The target is the bacterial sulfurtransferase complex subunit TusB.

Target sequence: MLHIVKKLEQLTWLSRYLQCGDVLLLVEQAVYASKISSPYYRYLPCDSTVYALQEDLAARGWLEACAEPIHIINIAGFVDMTINFEKSISW

Starting binder sequence: QQYYDPDGRPVAIFEFHLDADTREARRRKARSLAALTRSEYLASGKFVVLSSRVYEEDGRVVVRFVARRKDSGSLVIVIFVFVRRGQ

Backbone model:
């Protein structure tokens, strides 16, 4: 399942719903969690794939802050994700 | 949040904000992105495209793309909002 997270505070409870094989996409404000020193980084799953939207990172000056394990995708990659996942949850 | 249509089917809504320097750049990027989204959704063979609109609202350029999954009838709504760069 694809989980799209827009706000940082949503990460604090989201971990209770993540299952093996789930994918997390950080967008908008939530991209700030992508830096290791962020107080929200600890909520990111270590056993699920985490993506962050390139356009949101760039708009916030966060491209270099984004931790290496997090995959950066652009908007075309996002469109592909909306096509390929039959179920998604926007938090 | 999870949204449902009047028939109780899930509605997936994706909304994203993007920057562009000028009004014409916002329009051009919006039209290009609407065309890309439509092309990718049609090429997948999994959706019926219901609408793809580009319009302006309060100095923003908006793409509103709506498609229905063929197998489930569930709706997907993709919204791109192009705003003025914050400089």
């Amino acid at each position: 399942m694809l989980h799209i997270v827009k706000k940082l505070e949503q990460l604090t409870w989201l971990s209770r719903y993540l299952q093996c094989g789930d994918v997390l996409l950080l967008v908008e404000q939530a991209v700030y969690a992508s830096k290791i020193s962020s107080p929200y980084y600890r909520y990111l799953p270590c056993d699920s794939t985490v993506y962050a939207l390139q356009e949101d990172l760039a708009a916030r000056g966060w491209l270099e802050a984004c931790a290496e394990p997090i995959h950066i995708i652009n908007i075309a990659g996002f469109v592909d994700m909306t096509i390929n996942f039959e179920k998604s949850i926007s938090w | 949040q999870q949204y449902y249509d009047p028939d109780g089917r899930p509605v997936a809504i994706f909304e994203f904000h993007l920057d562009a320097d000028t009004r014409e750049a916002r329009r051009r990027k919006a039209r290009s992105l609407a065309a890309l989204t439509r092309s990718e959704y049609l090429a997948s063979g999994k959706f019926v495209v219901l609408s793809s609109r580009v319009y302006e609202e309060d100095g923003r350029v908006v793409v509103r793309f709506v498609a229905r999954r063929k197998d489930s009838g569930s709706l997907v709504i993709v919204i791109f909002v192009f705003v003025r760069r914050g400089q």

All structures and binding changes described here are computational predictions, not experimental observations.

What does the swap E40->D do in the binder's first helix?

Prediction: Computed binding goes down, so the starting design remains the current lead. Binder E40 rests against target V79, close to the like charge of target D80. Aspartate keeps that charge on a shorter side chain, but the mutant cannot be placed reliably, so its contacts are unknown.

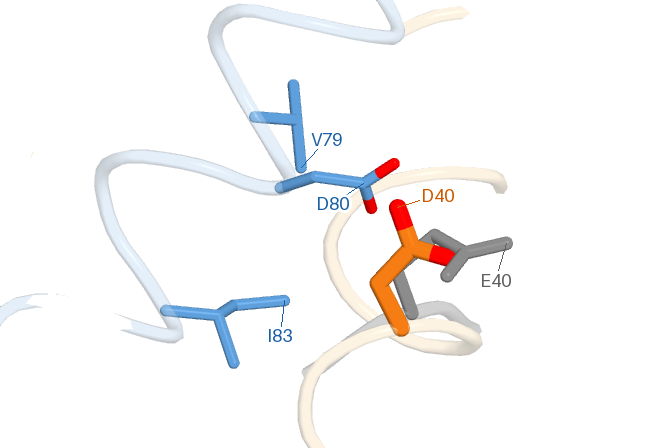
E40->D laid onto the earlier pose near target V79, D80 and I83, with the old side chain gray, the new one orange and target residues blue. Dashes in these pictures mark polar contacts in a single prediction; the description keeps to bonds found in a majority of the models.

How does Y41->T, next along the helix, compare?

Prediction: The mutant ranks lower and is set aside. Binder Y41 lies against target V79 and I83 and hydrogen-bonds to target T82. Threonine is probably too short to do both jobs, though its pose is uncertain.

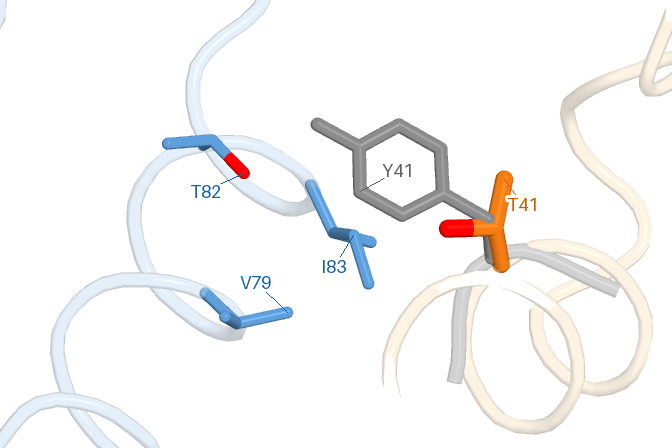
Y41->T overlaid on the earlier pose, with target V79, T82 and I83.

What about F47->H in the binder's second strand?

Prediction: The swap is predicted to destabilize the complex and is dropped. Binder F47 covers target I83. No dependable pose emerges for the mutant, but a smaller, more polar ring is plausibly a poorer partner for isoleucine.

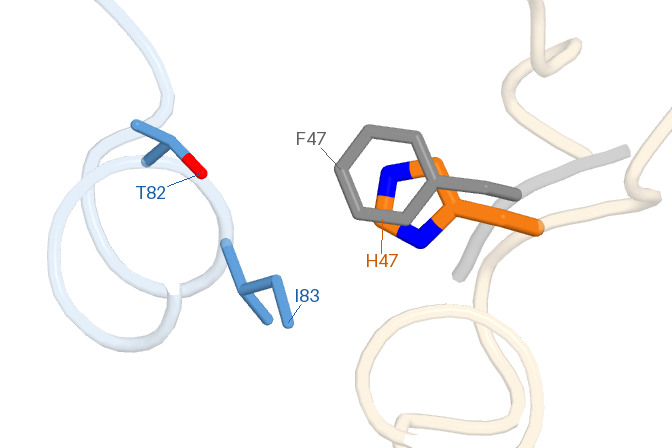
F47->H overlaid on the earlier pose, with target T82 and I83.

What happens with E40->R in the helix?

Prediction: Computed binding goes up sharply, and this mutant becomes the current lead. Arginine keeps the contact with target V79 and forms a salt bridge with target D80. Nearby, binder T37 gains contact with target V79, and binder Y41 settles against target T82. Since aspartate here ranks lower, the likely cause is the change from repulsion to attraction.

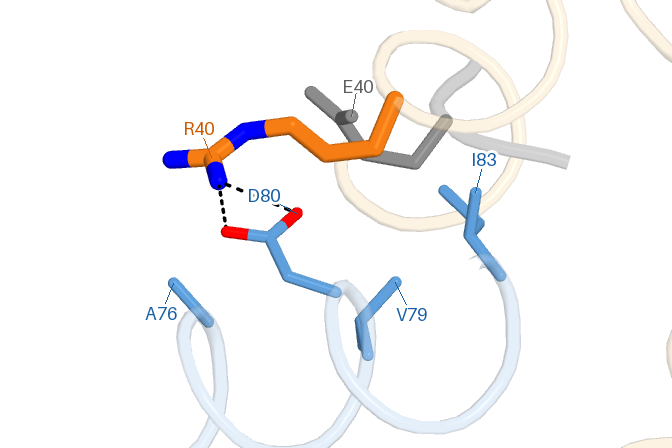
E40->R beside target A76, V79, D80 and I83.

How do the helix swaps L33->A and Y41->I fare together?

Prediction: The mutant ranks far lower and is discarded. In the current lead, binder L33 meets target I75, while binder Y41 spans target V79, T82 and I83. Both swaps remove bulk, and isoleucine lacks tyrosine's hydrogen-bonding hydroxyl. The new pose is unreliable, and the loss cannot be divided between the two.

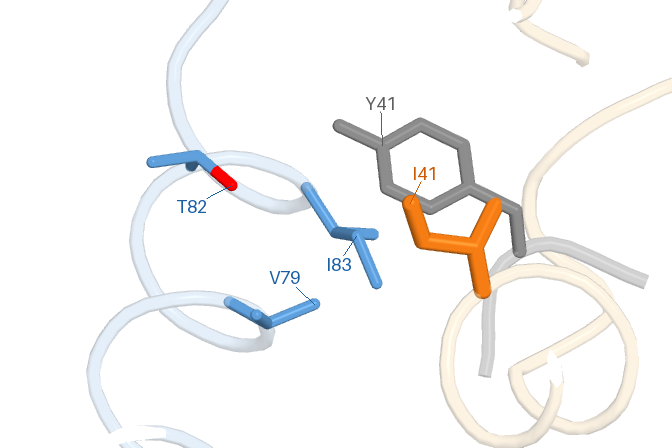
Y41->I with target V79, T82 and I83.

What if Y41->S is paired with V78->Q in the binder's fourth strand?

Prediction: Computed binding goes down steeply, and neither swap is kept. Binder V78 only grazes target T82, the hydrogen-bond partner of binder Y41. Removing the ring and adding a polar neighbor may spoil this largely nonpolar patch, though there is no trustworthy pose to confirm it.

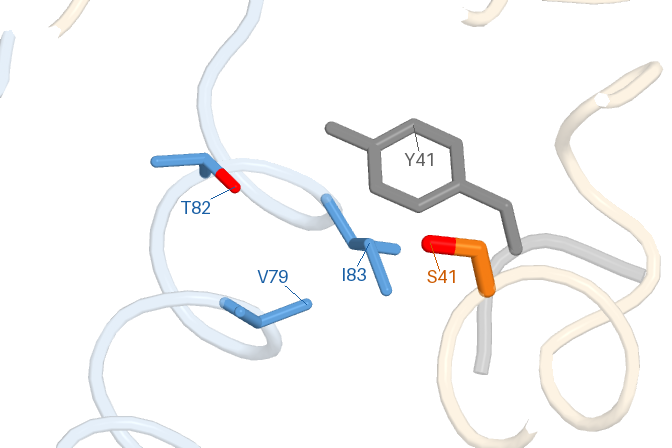
Y41->S with target V79, T82 and I83.

What comes of F14->N with H17->S, both in the binder's first strand?

Prediction: The mutant ranks about level, so the current lead stays. Binder F14 lies against target F78, T82 and S88, whereas asparagine hydrogen-bonds to S88. Backbone hydrogen bonds appear from binder S17 to target E28 and from binder E15 to target K6. Binder F16 trades target L53 and I75 for I4, and binder Y41 loses its packing against target T82. The polar gains may roughly offset the lost packing.

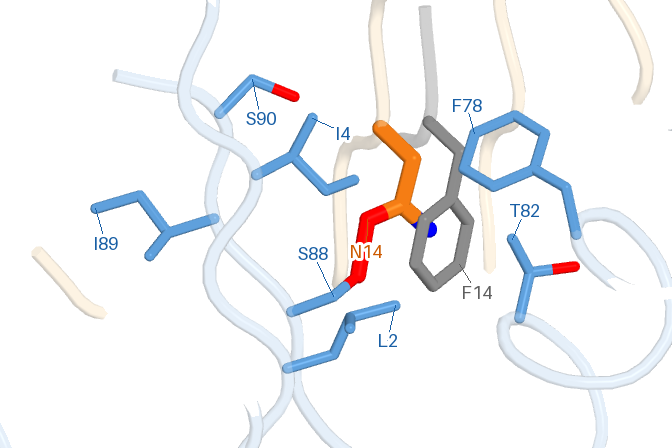
F14->N among target I4, F78, T82 and S88.

What is the effect of H17->D alone?

Prediction: Computed binding is essentially unchanged, and the swap is not kept. Binder H17 just brushes target E28. Aspartate puts a like charge nearby, but the position is perhaps too loosely engaged for that to matter.

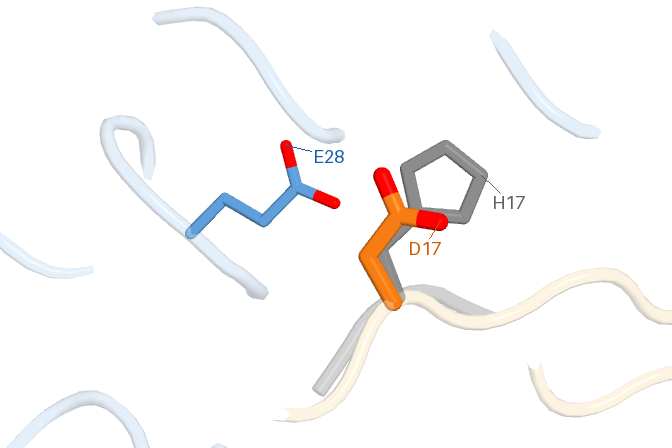
H17->D next to target E28.

Where does F14->H, in the same strand, rank?

Prediction: It ranks far higher and joins R40 in the current lead. Histidine gives up phenylalanine's contacts with target F78 and T82, fits against target I4, S88 and I89, and hydrogen-bonds to target S88 and S90. Binder E15 and H17 gain backbone hydrogen bonds to target K6 and E28, respectively, while binder F16 and Y41 shift as in the asparagine mutant. Because that mutant shares these surrounding changes without ranking higher, histidine's advantage here probably lies in combining ring packing with hydrogen bonds to the target's serines.

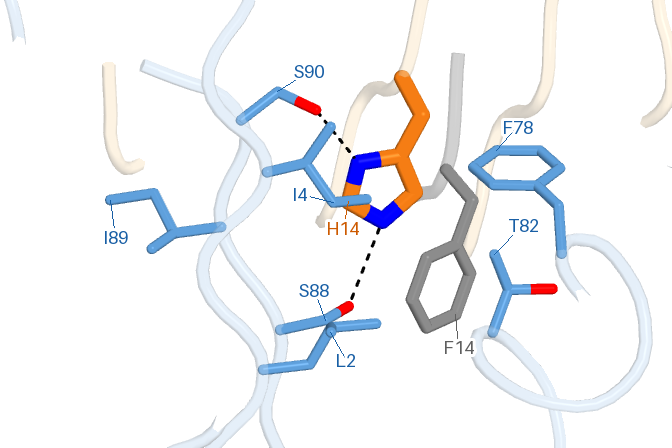
F14->H among target I4, F78, T82, S88, I89 and S90.

What does R69->N do in the binder's third strand?

Prediction: It is predicted to destabilize the complex greatly, so arginine stays. Binder R69 hydrogen-bonds to the backbone of target I83 and F85, while the shorter asparagine bonds to target E86 instead. Binder H14 also gains target T82 but loses I4, I89 and its bond to S90. Arginine's reach may help hold the wider interface in place.

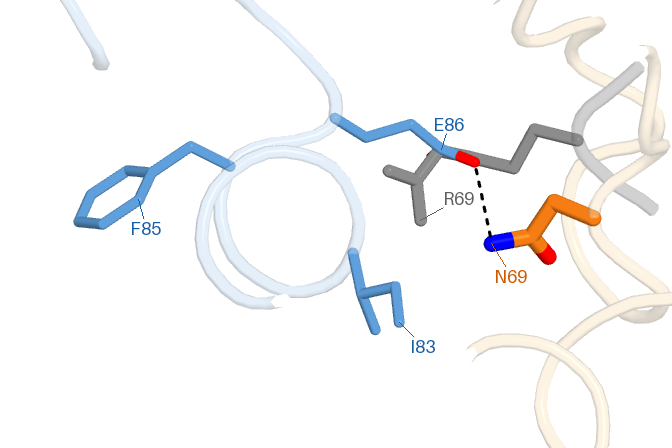
R69->N near target I83, F85 and E86.

How about Q2->R, in the loop at the binder's N-terminus?

Prediction: Computed binding holds steady, and the current lead is unchanged. Glutamine skims target I89, and arginine makes similarly faint contact with target M1 and I89, with no salt bridge for its new charge.

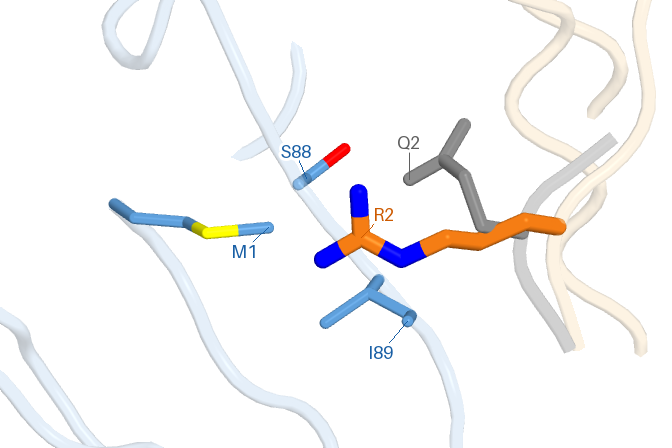
Q2->R near target M1, S88 and I89.

What follows from S44->W in the binder's first helix?

Prediction: The mutant ranks much lower and is dropped. Tryptophan presses against target I83, which serine hardly reaches. However, binder H14 loses its packing with target I4, S88 and I89, picking up T82 instead. The bulky ring may shift the binder, gaining a local contact at the cost of more valuable ones.

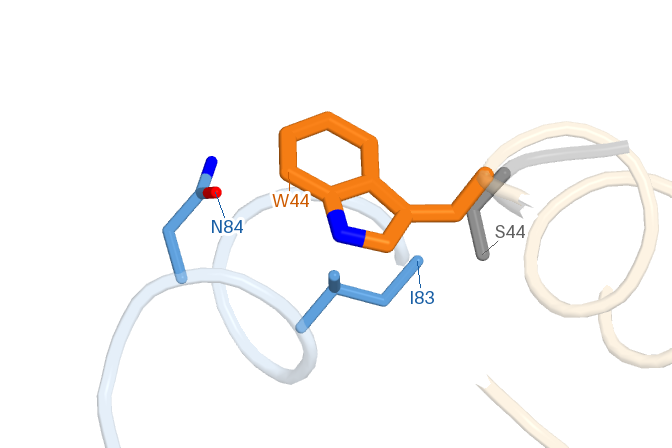
S44->W by target I83 and N84, with the old binder laid onto the new pose.

How does Q2->L combine with H14->P?

Prediction: Computed binding goes down, and both swaps are left behind. Leucine makes firmer contact with target I89. Proline sits against target F78 and T82 without histidine's hydrogen bonds to target S88 and S90, and binder R69 loses its bond to target I83. Proline, which generally suits strands poorly, is the likelier cause, but neither swap is tested alone.

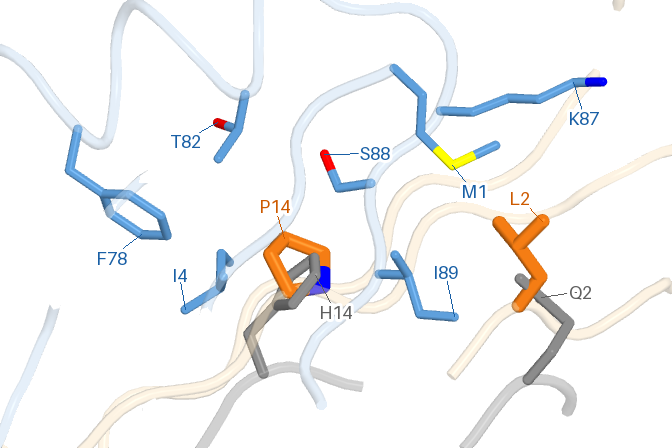
H14->P and Q2->L with target M1, I4, F78, T82, S88 and I89.

What does F16->L do in the first strand?

Prediction: The swap is predicted to stabilize the complex and enters the current lead. Binder F16 touches target I4, K6, V27 and F78. Leucine retains only V27 and F78, while binder H14 adds a contact with target T82. A smaller hydrophobic side chain may let the strand seat better, although the contacts alone do not clearly explain the gain.

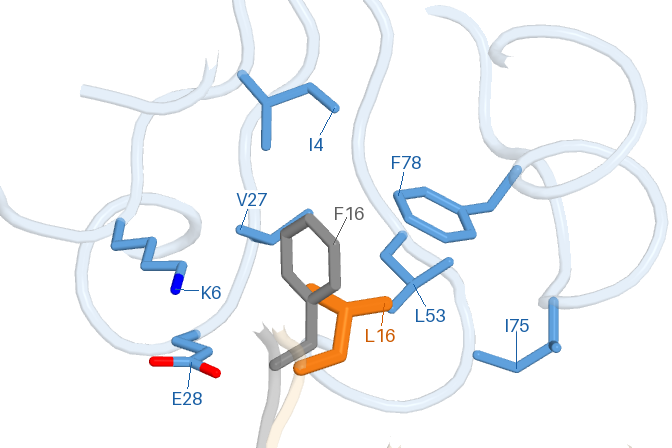
F16->L among target I4, K6, V27 and F78.

And D19->E, further along that strand?

Prediction: The mutant ranks about the same and is not adopted. Either acidic side chain makes only glancing contact with target A59, so the extra length finds no new partner.

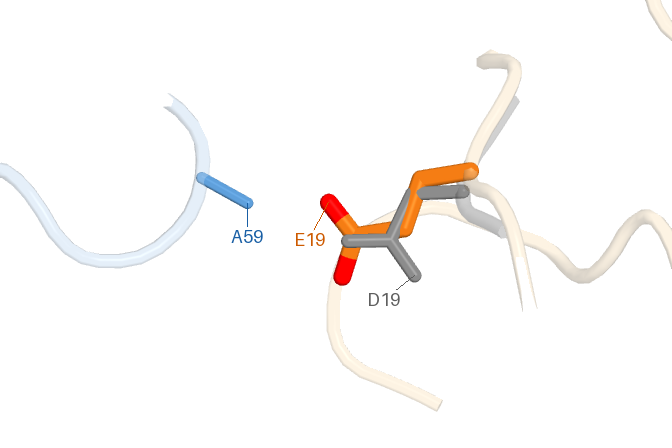
D19->E beside target A59.

How does I13->M, also in the first strand, fare?

Prediction: Computed binding hardly moves, and isoleucine stays. Both side chains have only marginal contact with target S90, suggesting that this position contributes little to the interface.

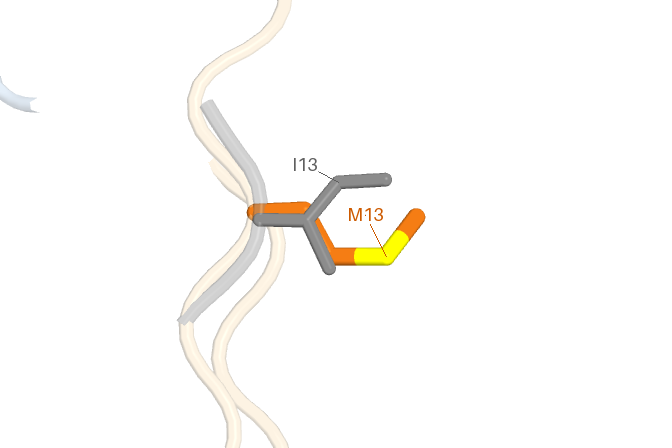
I13->M, with no target residue near enough to be drawn.

What happens when A12->Y accompanies H14->N in that strand?

Prediction: The pair ranks about even with the current lead, which is retained. Where alanine only grazes target S88, tyrosine lies along target E86, K87 and S88. Asparagine keeps the contact with target T82 and the bond to S88, but loses histidine's other interactions. Binder L16, S72 and V78 gain contacts with target L53, E86 and T82, respectively, while backbone hydrogen bonds involving target K6, E28 and F85 disappear. Tyrosine may be compensating for the loss of histidine, but it is not tested separately.

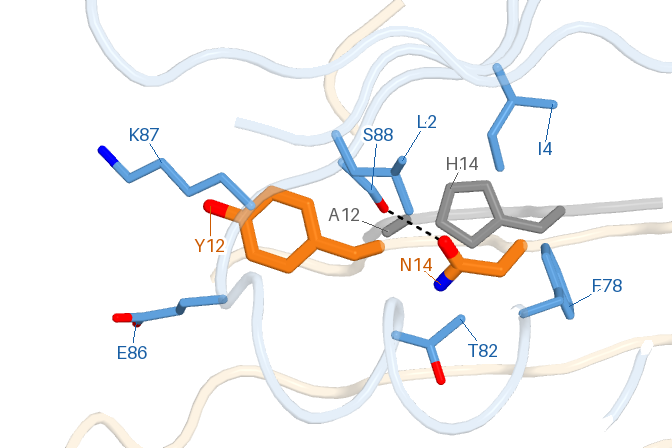
H14->N and A12->Y with target I4, T82, E86, K87 and S88.

What is the result of R69->L in the third strand?

Prediction: Computed binding goes down, so the swap is rejected. Leucine preserves arginine's contact with target E86, but its side chain cannot hydrogen-bond to the backbone of target I83 and F85. Binder K46 picks up a bond to target I83, and binder H14 loses target I89. Together with the asparagine mutant at position 69, this suggests a need for a long hydrogen-bond donor.

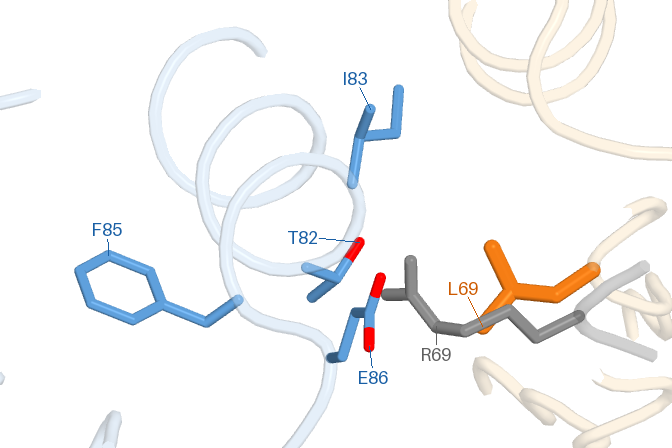
R69->L near target T82, I83, F85 and E86.

What if D19->E is combined with D71->K in a binder loop?

Prediction: The mutant ranks higher and becomes the current lead. Binder position 19 still only brushes target A59. Binder D71 sits near the like charge of target E86, whereas lysine makes no lasting target contact. Since D19->E alone is neutral, the gain probably comes from D71->K, through relief of repulsion.

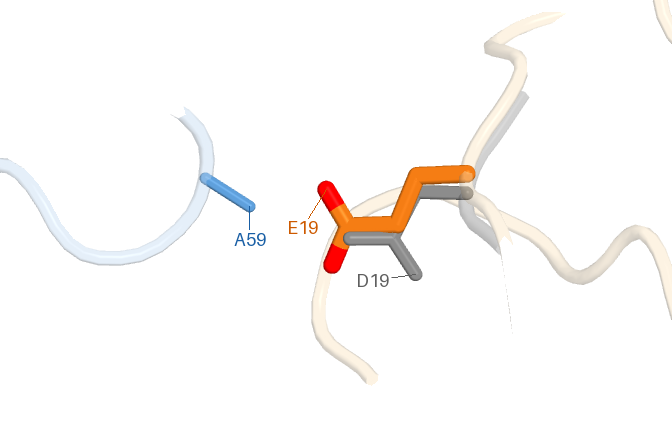
The D19->E swap of this pair, beside target A59.

This mutant is the best design overall. It carries F14->H, F16->L, D19->E, E40->R and D71->K, ranks far higher than the start, and has a confidently predicted interface.

Final binder sequence: QQYYDPDGRPVAIHELHLEADTREARRRKARSLAALTRSRYLASGKFVVLSSRVYEEDGRVVVRFVARRKKSGSLVIVIFVFVRRGQ

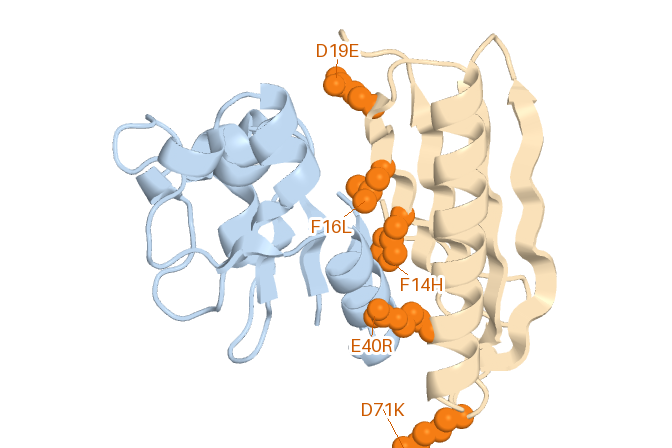
The whole final complex, with the target pale blue, the binder pale orange and the side chains that differ from the start as orange spheres.

What does TusB want from a binder?

The predictions favor hydrophobic cover for the target helix bearing I75, A76, F78, V79 and I83, supplied by binder L18, L33, L36, T37, Y41, F47 and F80. Aromatic side chains are preferred at binder positions 41 and 47, with Y41 also hydrogen-bonding to target T82. At binder position 16, leucine ranks above phenylalanine against target V27 and F78.

Around that patch, they favor well-placed polar groups. Binder H14 combines packing with hydrogen bonds to target S88 and S90, binder R69 reaches the backbone of target I83 and F85, and the backbone of binder E15 and H17 bonds to target K6 and E28. The target's acidic residues matter too: D80 is best met by arginine at binder position 40, and E86 appears to favor removing the negative charge at binder position 71.

The predictions argue against acidic residues at binder position 40, smaller side chains at 41, histidine at 47, shorter replacements for R69, tryptophan at 44 and probably proline at 14. The single swaps at binder positions 2, 13, 17 and 19 make little difference to computed binding.